# Designing a minibinder for NusG

The target was the bacterial transcription termination/antitermination protein NusG.

Target sequence: MNDAKWYALRIYSGQENKVRAYLDKEIEYQDMKDMIPNVMLPTEKIIEMKSGKQKHKEKMLYPGYIIIQMVLNEKAKHLVLNTPGILNFVGPQNAPIPLKPSEVEAIMGRIVEGAKEDKIVEVSFRVGDVVKVVDGPFNDFTGSVEEINEEKHKVKVLVSVFGRPTPIELDFLQVKLEK

Starting binder sequence: SYKKYERKFDRILEKAQKELDKGNFEDAAFYSVQMIDALNDFRKNPKLMKKAIEKLEKFREKFDNQ

Co-folded model of the target and the binder:
């Protein structure tokens, strides 16, 4: 439909959100949306559990890079390169090399999947820690962490049920660190 | 000496190939971005630039045929 291709931009690490905001503002100000239709940060949203509290956090997948869809003409290049925090286009200085559609689809698939599913949870408890069950049929039981599956967001907890150690499998959000 | 830059580029290529072989297409695609970025190390050596681009394009063809 248009001549826009995808490019990577090298930016100062840690300034990704700022640069995105500057780009968005400048694209609107100069009425360049037709030439620069998309700017993407390769991030995913995660849920971090600290002290039993849910904390939303954005994890930068590829620090120091922004992915941009644009027509590579002098006006659009000038807008991009004059944005504070942008170092250069990825590739030879006088001839940026665009990303292939297959590369974009692979990178975009991870970004989209991360945005749809906030299921990556970083936990503060470890195997051997004492936790309290805060939800489900074993609510208020206390037990020790036997196994952690970070990929499936499951934790196996050994609880004492009438004096017998009983392993149960729970979601990360169903337990709270006791120590 | 350009040997340092050639080793860097080849190391990125090796990582890219490993991730592609595992089916981790997201990381393989990002190593492709890093290889493109590393081409700038050869900006004043057209012969080595051409060699690096040929290696990059061979990898990108493999990626496309997944």
């Amino acid at each position: 439909m248009n001549d826009a291709k995808w490019y990577a931009l090298r930016i100062y690490s840690g300034q990704e959100n700022k640069v995105r905001a500057y780009l968005d503002k400048e694209i609107e100000y100069q009425d360049m949306k037709d030439m620069i239709p998309n700017v993407m940060l390769p991030t995913e949203k995660i849920i971090e559990m600290k002290s039993g509290k849910q904390k939303h956090k954005e994890k930068m997948l590829y620090p120091g890079y922004i992915i941009i869809q644009m027509v590579l003409n002098e006006k659009a290049k000038h807008l991009v390169l004059n944005t504070p925090g942008i170092l250069n286009f990825v590739g030879p200085q006088n001839a940026p090399i665009p990303l292939k559609p297959s590369e974009v689809e692979a990178i975009m698939g991870r970004i989209v999947e991360g945005a749809k599913e906030d299921k990556i949870v970083e936990v503060s408890f470890r195997v051997g820690d004492v936790v309290k069950v805060v939800d489900g049929p074993f609510n208020d039981f206390t037990g020790s962490v036997e196994e952690i599956n970070e990929e499936k967001h499951k934790v196996k907890v050994l609880v004492s049920v009438f004096g017998r150690p009983t392993p149960i499998e729970l979601d990360f959000l169903q337990v709270k660190l006791e120590k | 000496s350009y040997k340092k830059y050639e080793r860097k580029f080849d190391r990125i290529l090796e990582k890219a190939q490993k991730e592609l072989d595992k089916g981790n297409f997201e990381d393989a695609a990002f190593y492709s971005v890093q290889m493109i970025d590393a081409l700038n190390d050869f900006r004043k050596n057209p012969k080595l630039m051409k060699k690096a681009i040929e290696k990059l394009e061979k990898f990108r063809e493999k990626f496309d045929n997944q």

All structures came from modelling, and the effects on binding were predicted from those models rather than measured.

## The binder's second and third helices

The first variant carried E57D, in helix 3 of the binder, where Glu57 only grazed the target's Lys100. Predicted binding was essentially unchanged, and the starting design remained the incumbent. The shorter aspartate made no lasting contact, but there had been little to lose.

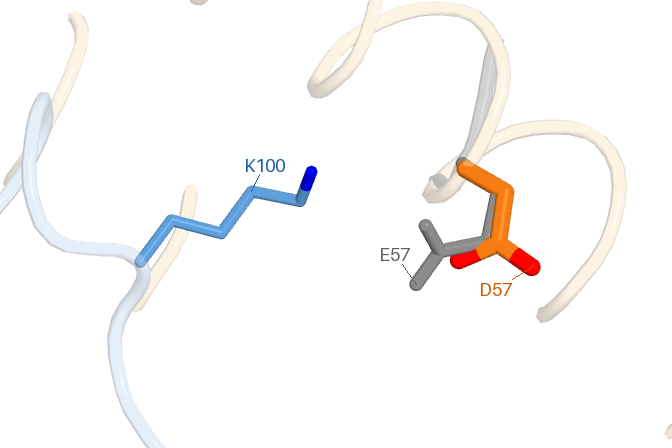
E57D beside Lys100, with the old side chain in gray, the new one in orange and target residues in blue. In every panel, a dashed line is a polar contact in that particular model; the text counts only contacts that most of the models share.

R60K altered the same helix. The binder's Arg60 hydrogen-bonded to the backbone of the target's Pro98, lay against Lys100 and formed a salt bridge with Glu103. The mutation was predicted to diminish binding sharply and was dropped. The variant could not be placed reliably on the target, so no contacts could explain the loss.

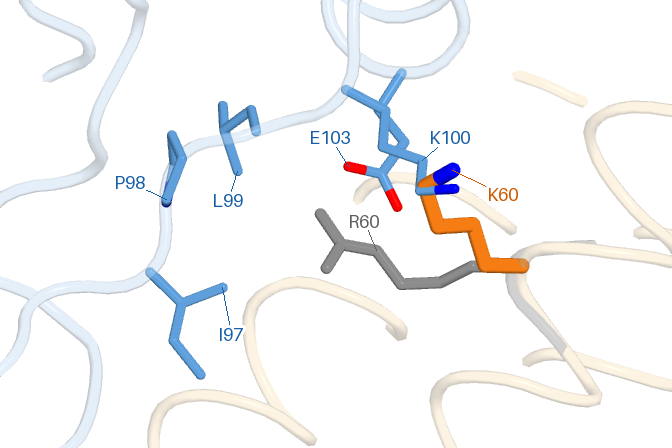
R60K near Pro98, Lys100 and Glu103, with the variant superimposed on the earlier pose.

In helix 2, E26K reversed the charge of a glutamate that rested against the target's Arg110. Predicted affinity increased, and this variant became the incumbent. Lys26 lay along the target's Leu61, Tyr62 and Ile107, suggesting that its long hydrocarbon stem, more than its charge, suited this nonpolar patch.

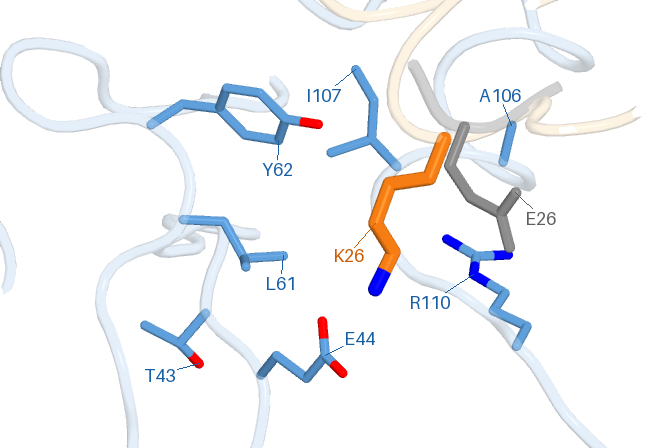
E26K with Leu61, Tyr62, Ile107 and Arg110.

F63L replaced a helix 3 ring that leaned on the target's Ser102 and Glu103. It was predicted to be neutral and was not kept. Leucine scarcely reached Glu103, while the binder's Glu57 gained a salt bridge to Lys100. A ring against these polar residues probably contributed little.

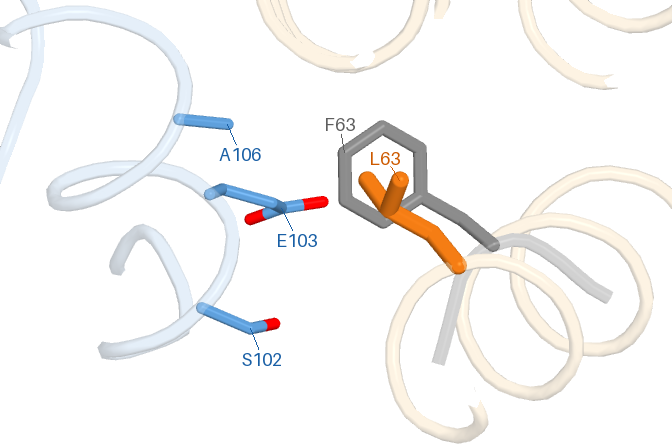
F63L beside Ser102, Glu103 and Ala106.

I36V trimmed one carbon from a helix 2 residue in contact with the target's Val90 and Ile97. Predicted binding was weaker, so isoleucine stayed. Valine touched the same partners, and the contacts alone did not explain the loss, although a smaller side chain may have filled the hydrophobic space less snugly.

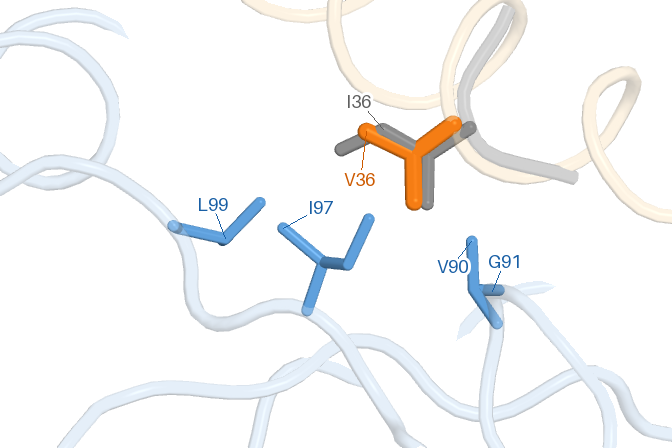
I36V among Val90, Ile97 and Leu99.

R60K was then tested in the Lys26 background, where Arg60 still engaged the target's Pro98 backbone, Lys100 and Glu103. Predicted affinity decreased steeply, and the variant was discarded. Lysine kept the salt bridge and the Lys100 contact but not the backbone hydrogen bond. Elsewhere, the binder's Lys26 left Ile107, and its Asn40 lost a hydrogen bond to the Gln93 backbone. Charge alone seemed insufficient: arginine's broad guanidinium group can serve a carboxylate and a backbone carbonyl at once.

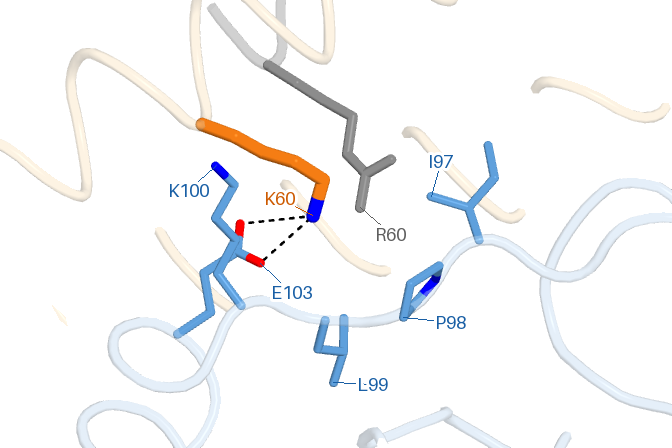
R60K with Pro98, Lys100 and Glu103.

## Around the target's Tyr65 and Glu103

D37L put a hydrophobic residue in helix 2, where Asp37 formed a salt bridge with the target's Arg10, hydrogen-bonded to Tyr65 and touched Val90. The mutation was predicted to boost binding greatly and gave a new incumbent. Leu37 nestled against the target's Tyr62 and Tyr65, with a backbone hydrogen bond to the latter.

The binder also shifted. Its Lys26 paired with the target's Glu113, and its Asp27 and Phe30 engaged Arg110, while Lys26 and Ala29 left Ile107 and Asp27 lost its hydrogen bond to Tyr62. Covering aromatic rings with leucine probably cost less than stripping water from a carboxylate, though the new pose may have contributed too.

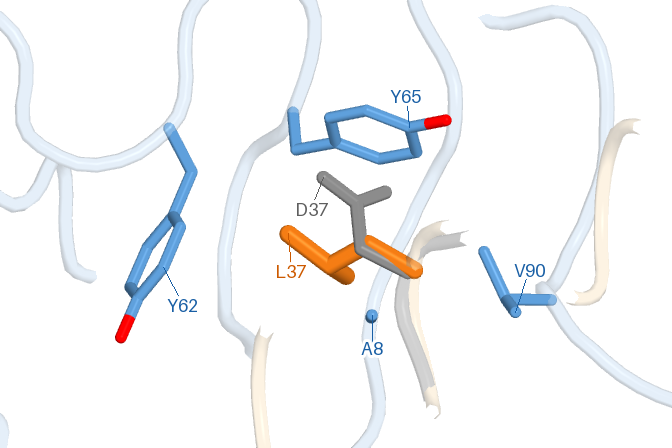
D37L with Tyr62, Tyr65 and Val90, the old binder superimposed on the new pose.

The binder's Phe63, now touching only the target's Ser102, was made small and polar by F63N. Predicted affinity hardly moved, and the incumbent stood. Asparagine found no stable partner. The binder's Val33 and Asp64 gained contacts with Leu99 and Lys100, respectively, and its Lys26 lost the salt bridge. Position 63 again appeared peripheral.

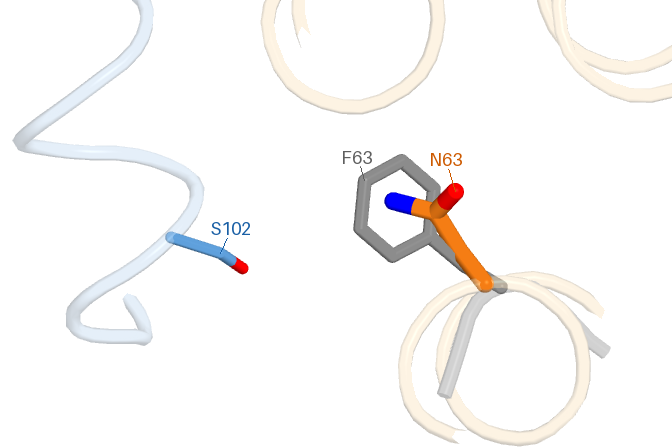
F63N beside Ser102.

R60H substituted a short ring for the arginine that linked the target's Pro98 backbone, Lys100 and Glu103. This was expected to reduce affinity and was rejected. The binder adopted another pose, with His60 against the target's Arg10 and hydrogen-bonded to Tyr65. Histidine, short and mostly uncharged, presumably could not hold the original arrangement.

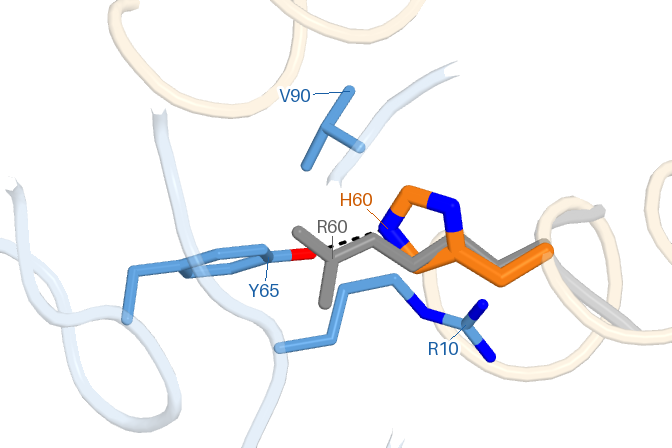
R60H with Arg10, Tyr65 and Val90, the old binder superimposed on the new pose.

## The end of helix 2 and the adjoining loop

In the binder's loop, R43F replaced an arginine that just brushed the target's Asn88. Predicted binding stayed about level, so the mutation was not retained. The ring settled on the target's Asn88 and Gln93, while the binder's Gln34 lost touch with Tyr62. These polar partners likely offered a hydrophobic group little reward.

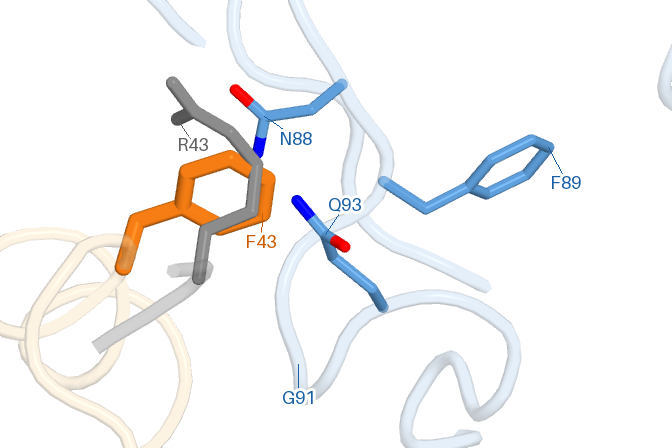
R43F near Asn88 and Gln93.

L39W enlarged a helix 2 residue that made only glancing contact with the target's Val90 and Ile97. It was predicted to be strongly deleterious, and leucine was retained. Tryptophan pressed against the target's Gly91, Pro92 and Ile97, and the binder's Met49 lost its contact with Gly91. The bulky indole may have crowded this target loop.

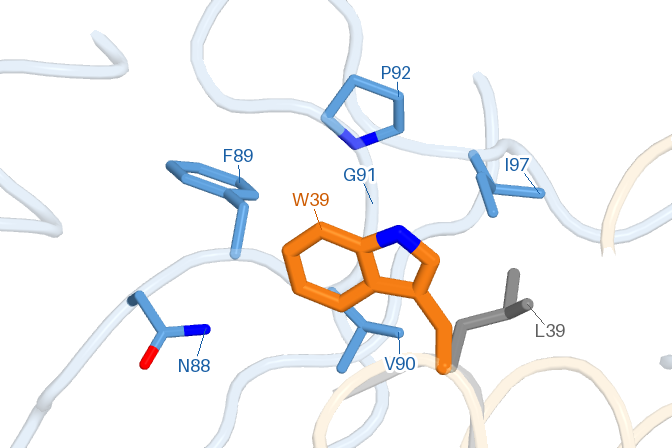
L39W with Val90, Gly91, Pro92 and Ile97.

Next door, N40E added a charge where Asn40 touched the target's Arg10 and hydrogen-bonded to Asn88. No appreciable change in affinity was predicted, and the incumbent was kept. Glutamate preserved those contacts, formed a salt bridge with Arg10, touched Tyr65 and Val90, and hydrogen-bonded to the Gly91 backbone. The binder's Arg43 also bonded to the backbone of Phe89 and Gly91, while its Gln34 left Tyr62. The cost of desolvating charged groups may have cancelled the added bonds.

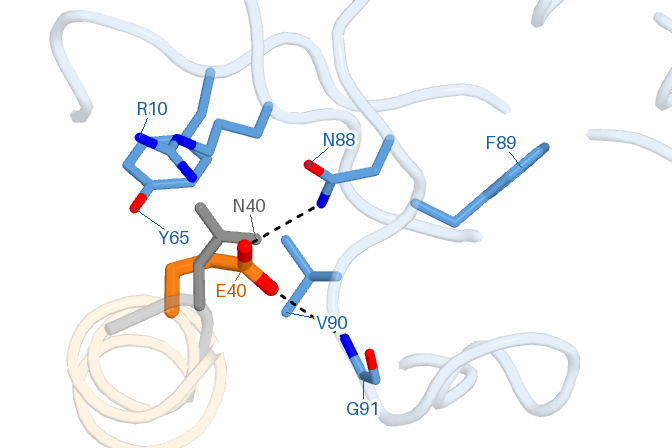
N40E with Arg10, Tyr65, Asn88 and Gly91.

## The faces against the target's tyrosines, helix and proline-rich loop

K26Q removed the charge from the binder lysine that paired with the target's Glu113. The mutation was predicted to be neutral and was not adopted. Glutamine rested on the target's Ala106 instead, implying that the salt bridge was dispensable in this pose.

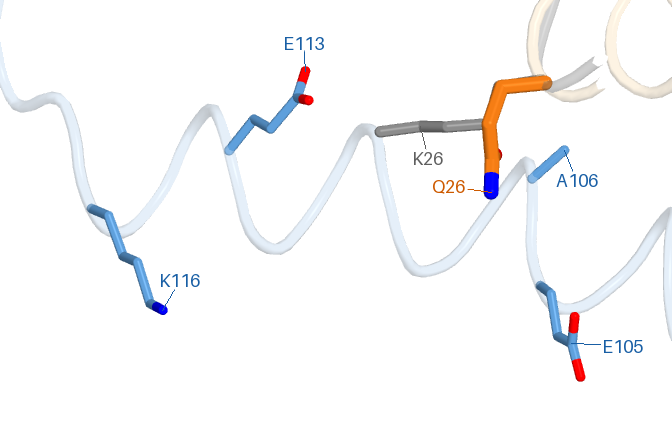
K26Q near Ala106 and Glu113.

V33E introduced an acid in the middle of helix 2, where Val33 sat against the target's Tyr62, Glu103 and Ile107. Predicted binding was far weaker, and valine stayed. Glutamate kept these neighbors and hydrogen-bonded to Tyr62, but the binder's Gln34 and Met49 lost contact with Tyr62 and Pro92, respectively. The hydrogen bond probably could not repay burying a negative charge beside Glu103.

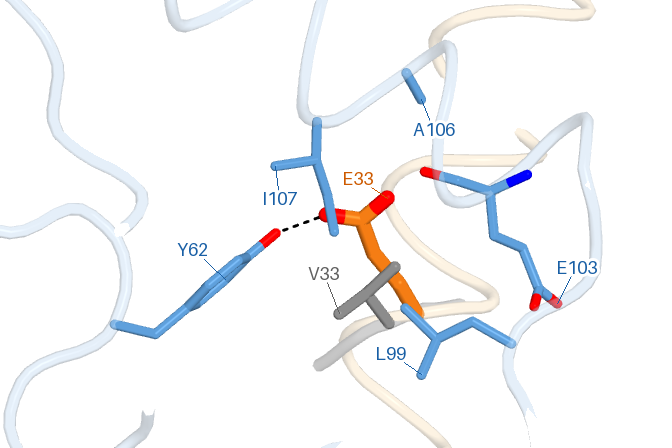
V33E among Tyr62, Glu103 and Ile107.

L37F enlarged the binder leucine lying on the target's Tyr62 and Tyr65. Predicted affinity was much the same, so Leu37 remained. Phenylalanine kept both contacts and the backbone hydrogen bond, and also reached the target's Ala8 and Ile67. The site seemed to need hydrophobic character more than extra size.

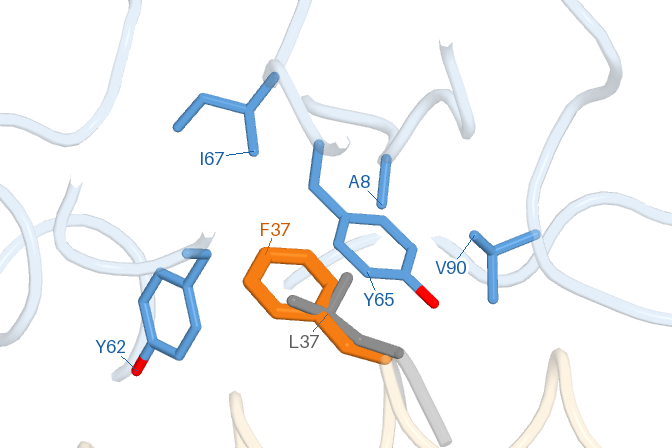
L37F with Ala8, Tyr62, Tyr65 and Ile67.

With R60Y, a phenol replaced the binder arginine spanning the target's Pro98 backbone, Lys100 and Glu103. The mutation was predicted to diminish binding and was set aside. Tyrosine touched Lys100 and hydrogen-bonded to Glu103, but supplied neither the salt bridge nor the backbone bond, which likely explained the decline. The binder's Ser32 and Gln34 also lost their packing against Glu103 and Tyr62, respectively.

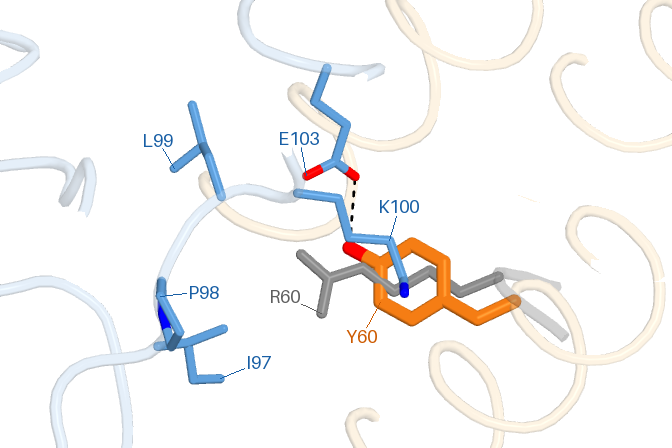
R60Y with Pro98, Lys100 and Glu103.

F30L reduced a helix 2 side chain that lay against the target's Tyr62 and Arg110. It was expected to enhance affinity, and the variant became the incumbent. Leucine contacted the target's Ala106 and Ile107 instead, while the binder's Asp27 lost its salt bridge to Arg110 and its Gln34 left Tyr62. A compact aliphatic group apparently fitted the nonpolar face of the target helix well enough to outweigh those losses.

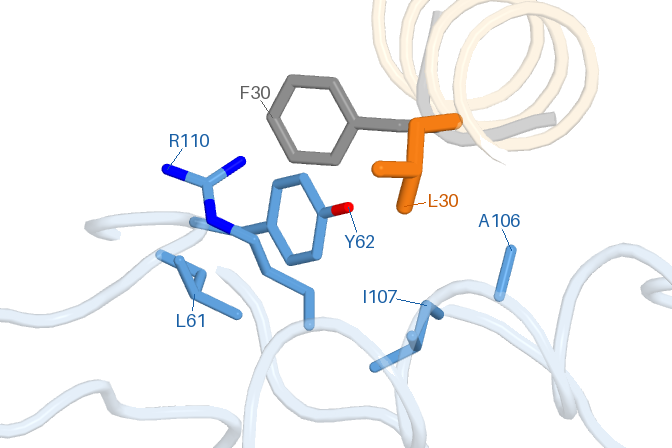
F30L with Tyr62, Ala106, Ile107 and Arg110.

In helix 3, M49Y replaced a methionine draped over the target's Gly91 and Pro92. Predicted affinity decreased, and methionine was kept. Tyrosine touched Gly91 and hydrogen-bonded to its backbone but lost Pro92, and the binder's Ile36 came away from Ile97. The rigid ring probably followed the loop less closely than a flexible chain.

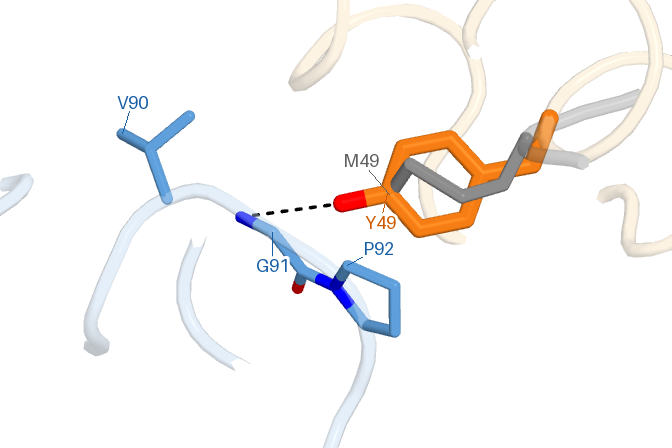
M49Y beside Gly91 and Pro92.

## The complete interface

The best design combined E26K, D37L and F30L. Its interface was modelled with confidence, and its predicted binding was far stronger than that of the starting design.

Final binder sequence: SYKKYERKFDRILEKAQKELDKGNFKDAALYSVQMILALNDFRKNPKLMKKAIEKLEKFREKFDNQ

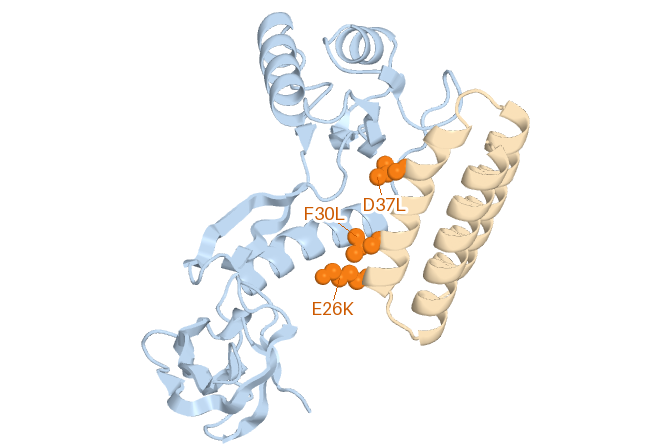
The final complex, with the target in pale blue, the binder in pale orange and the mutated side chains as orange spheres.

The predictions favored a hydrophobic stripe along the binder's helix 2: leucine at 30 against the target's Ala106 and Ile107, valine at 33 against Tyr62 and Ile107, isoleucine at 36 against Ile97 and Leu99, and leucine or phenylalanine at 37 against Tyr62 and Tyr65. In helix 3, they favored flexible methionine at 49 over the target's Gly91 and Pro92 and, over every substitute tested, arginine at 60 to bridge Glu103 and the Pro98 backbone.

Binder position 26 was better served by lysine than by glutamate, and glutamine did about as well as lysine in the later pose. Positions 40, 43, 57 and 63 tolerated the changes tried. The predictions argued against acids at 33 and 37, a smaller residue at 36, and bulky rings at 30, 39 and 49. Overall, they favored well-fitted nonpolar side chains and a precisely placed arginine over simply adding polar bonds.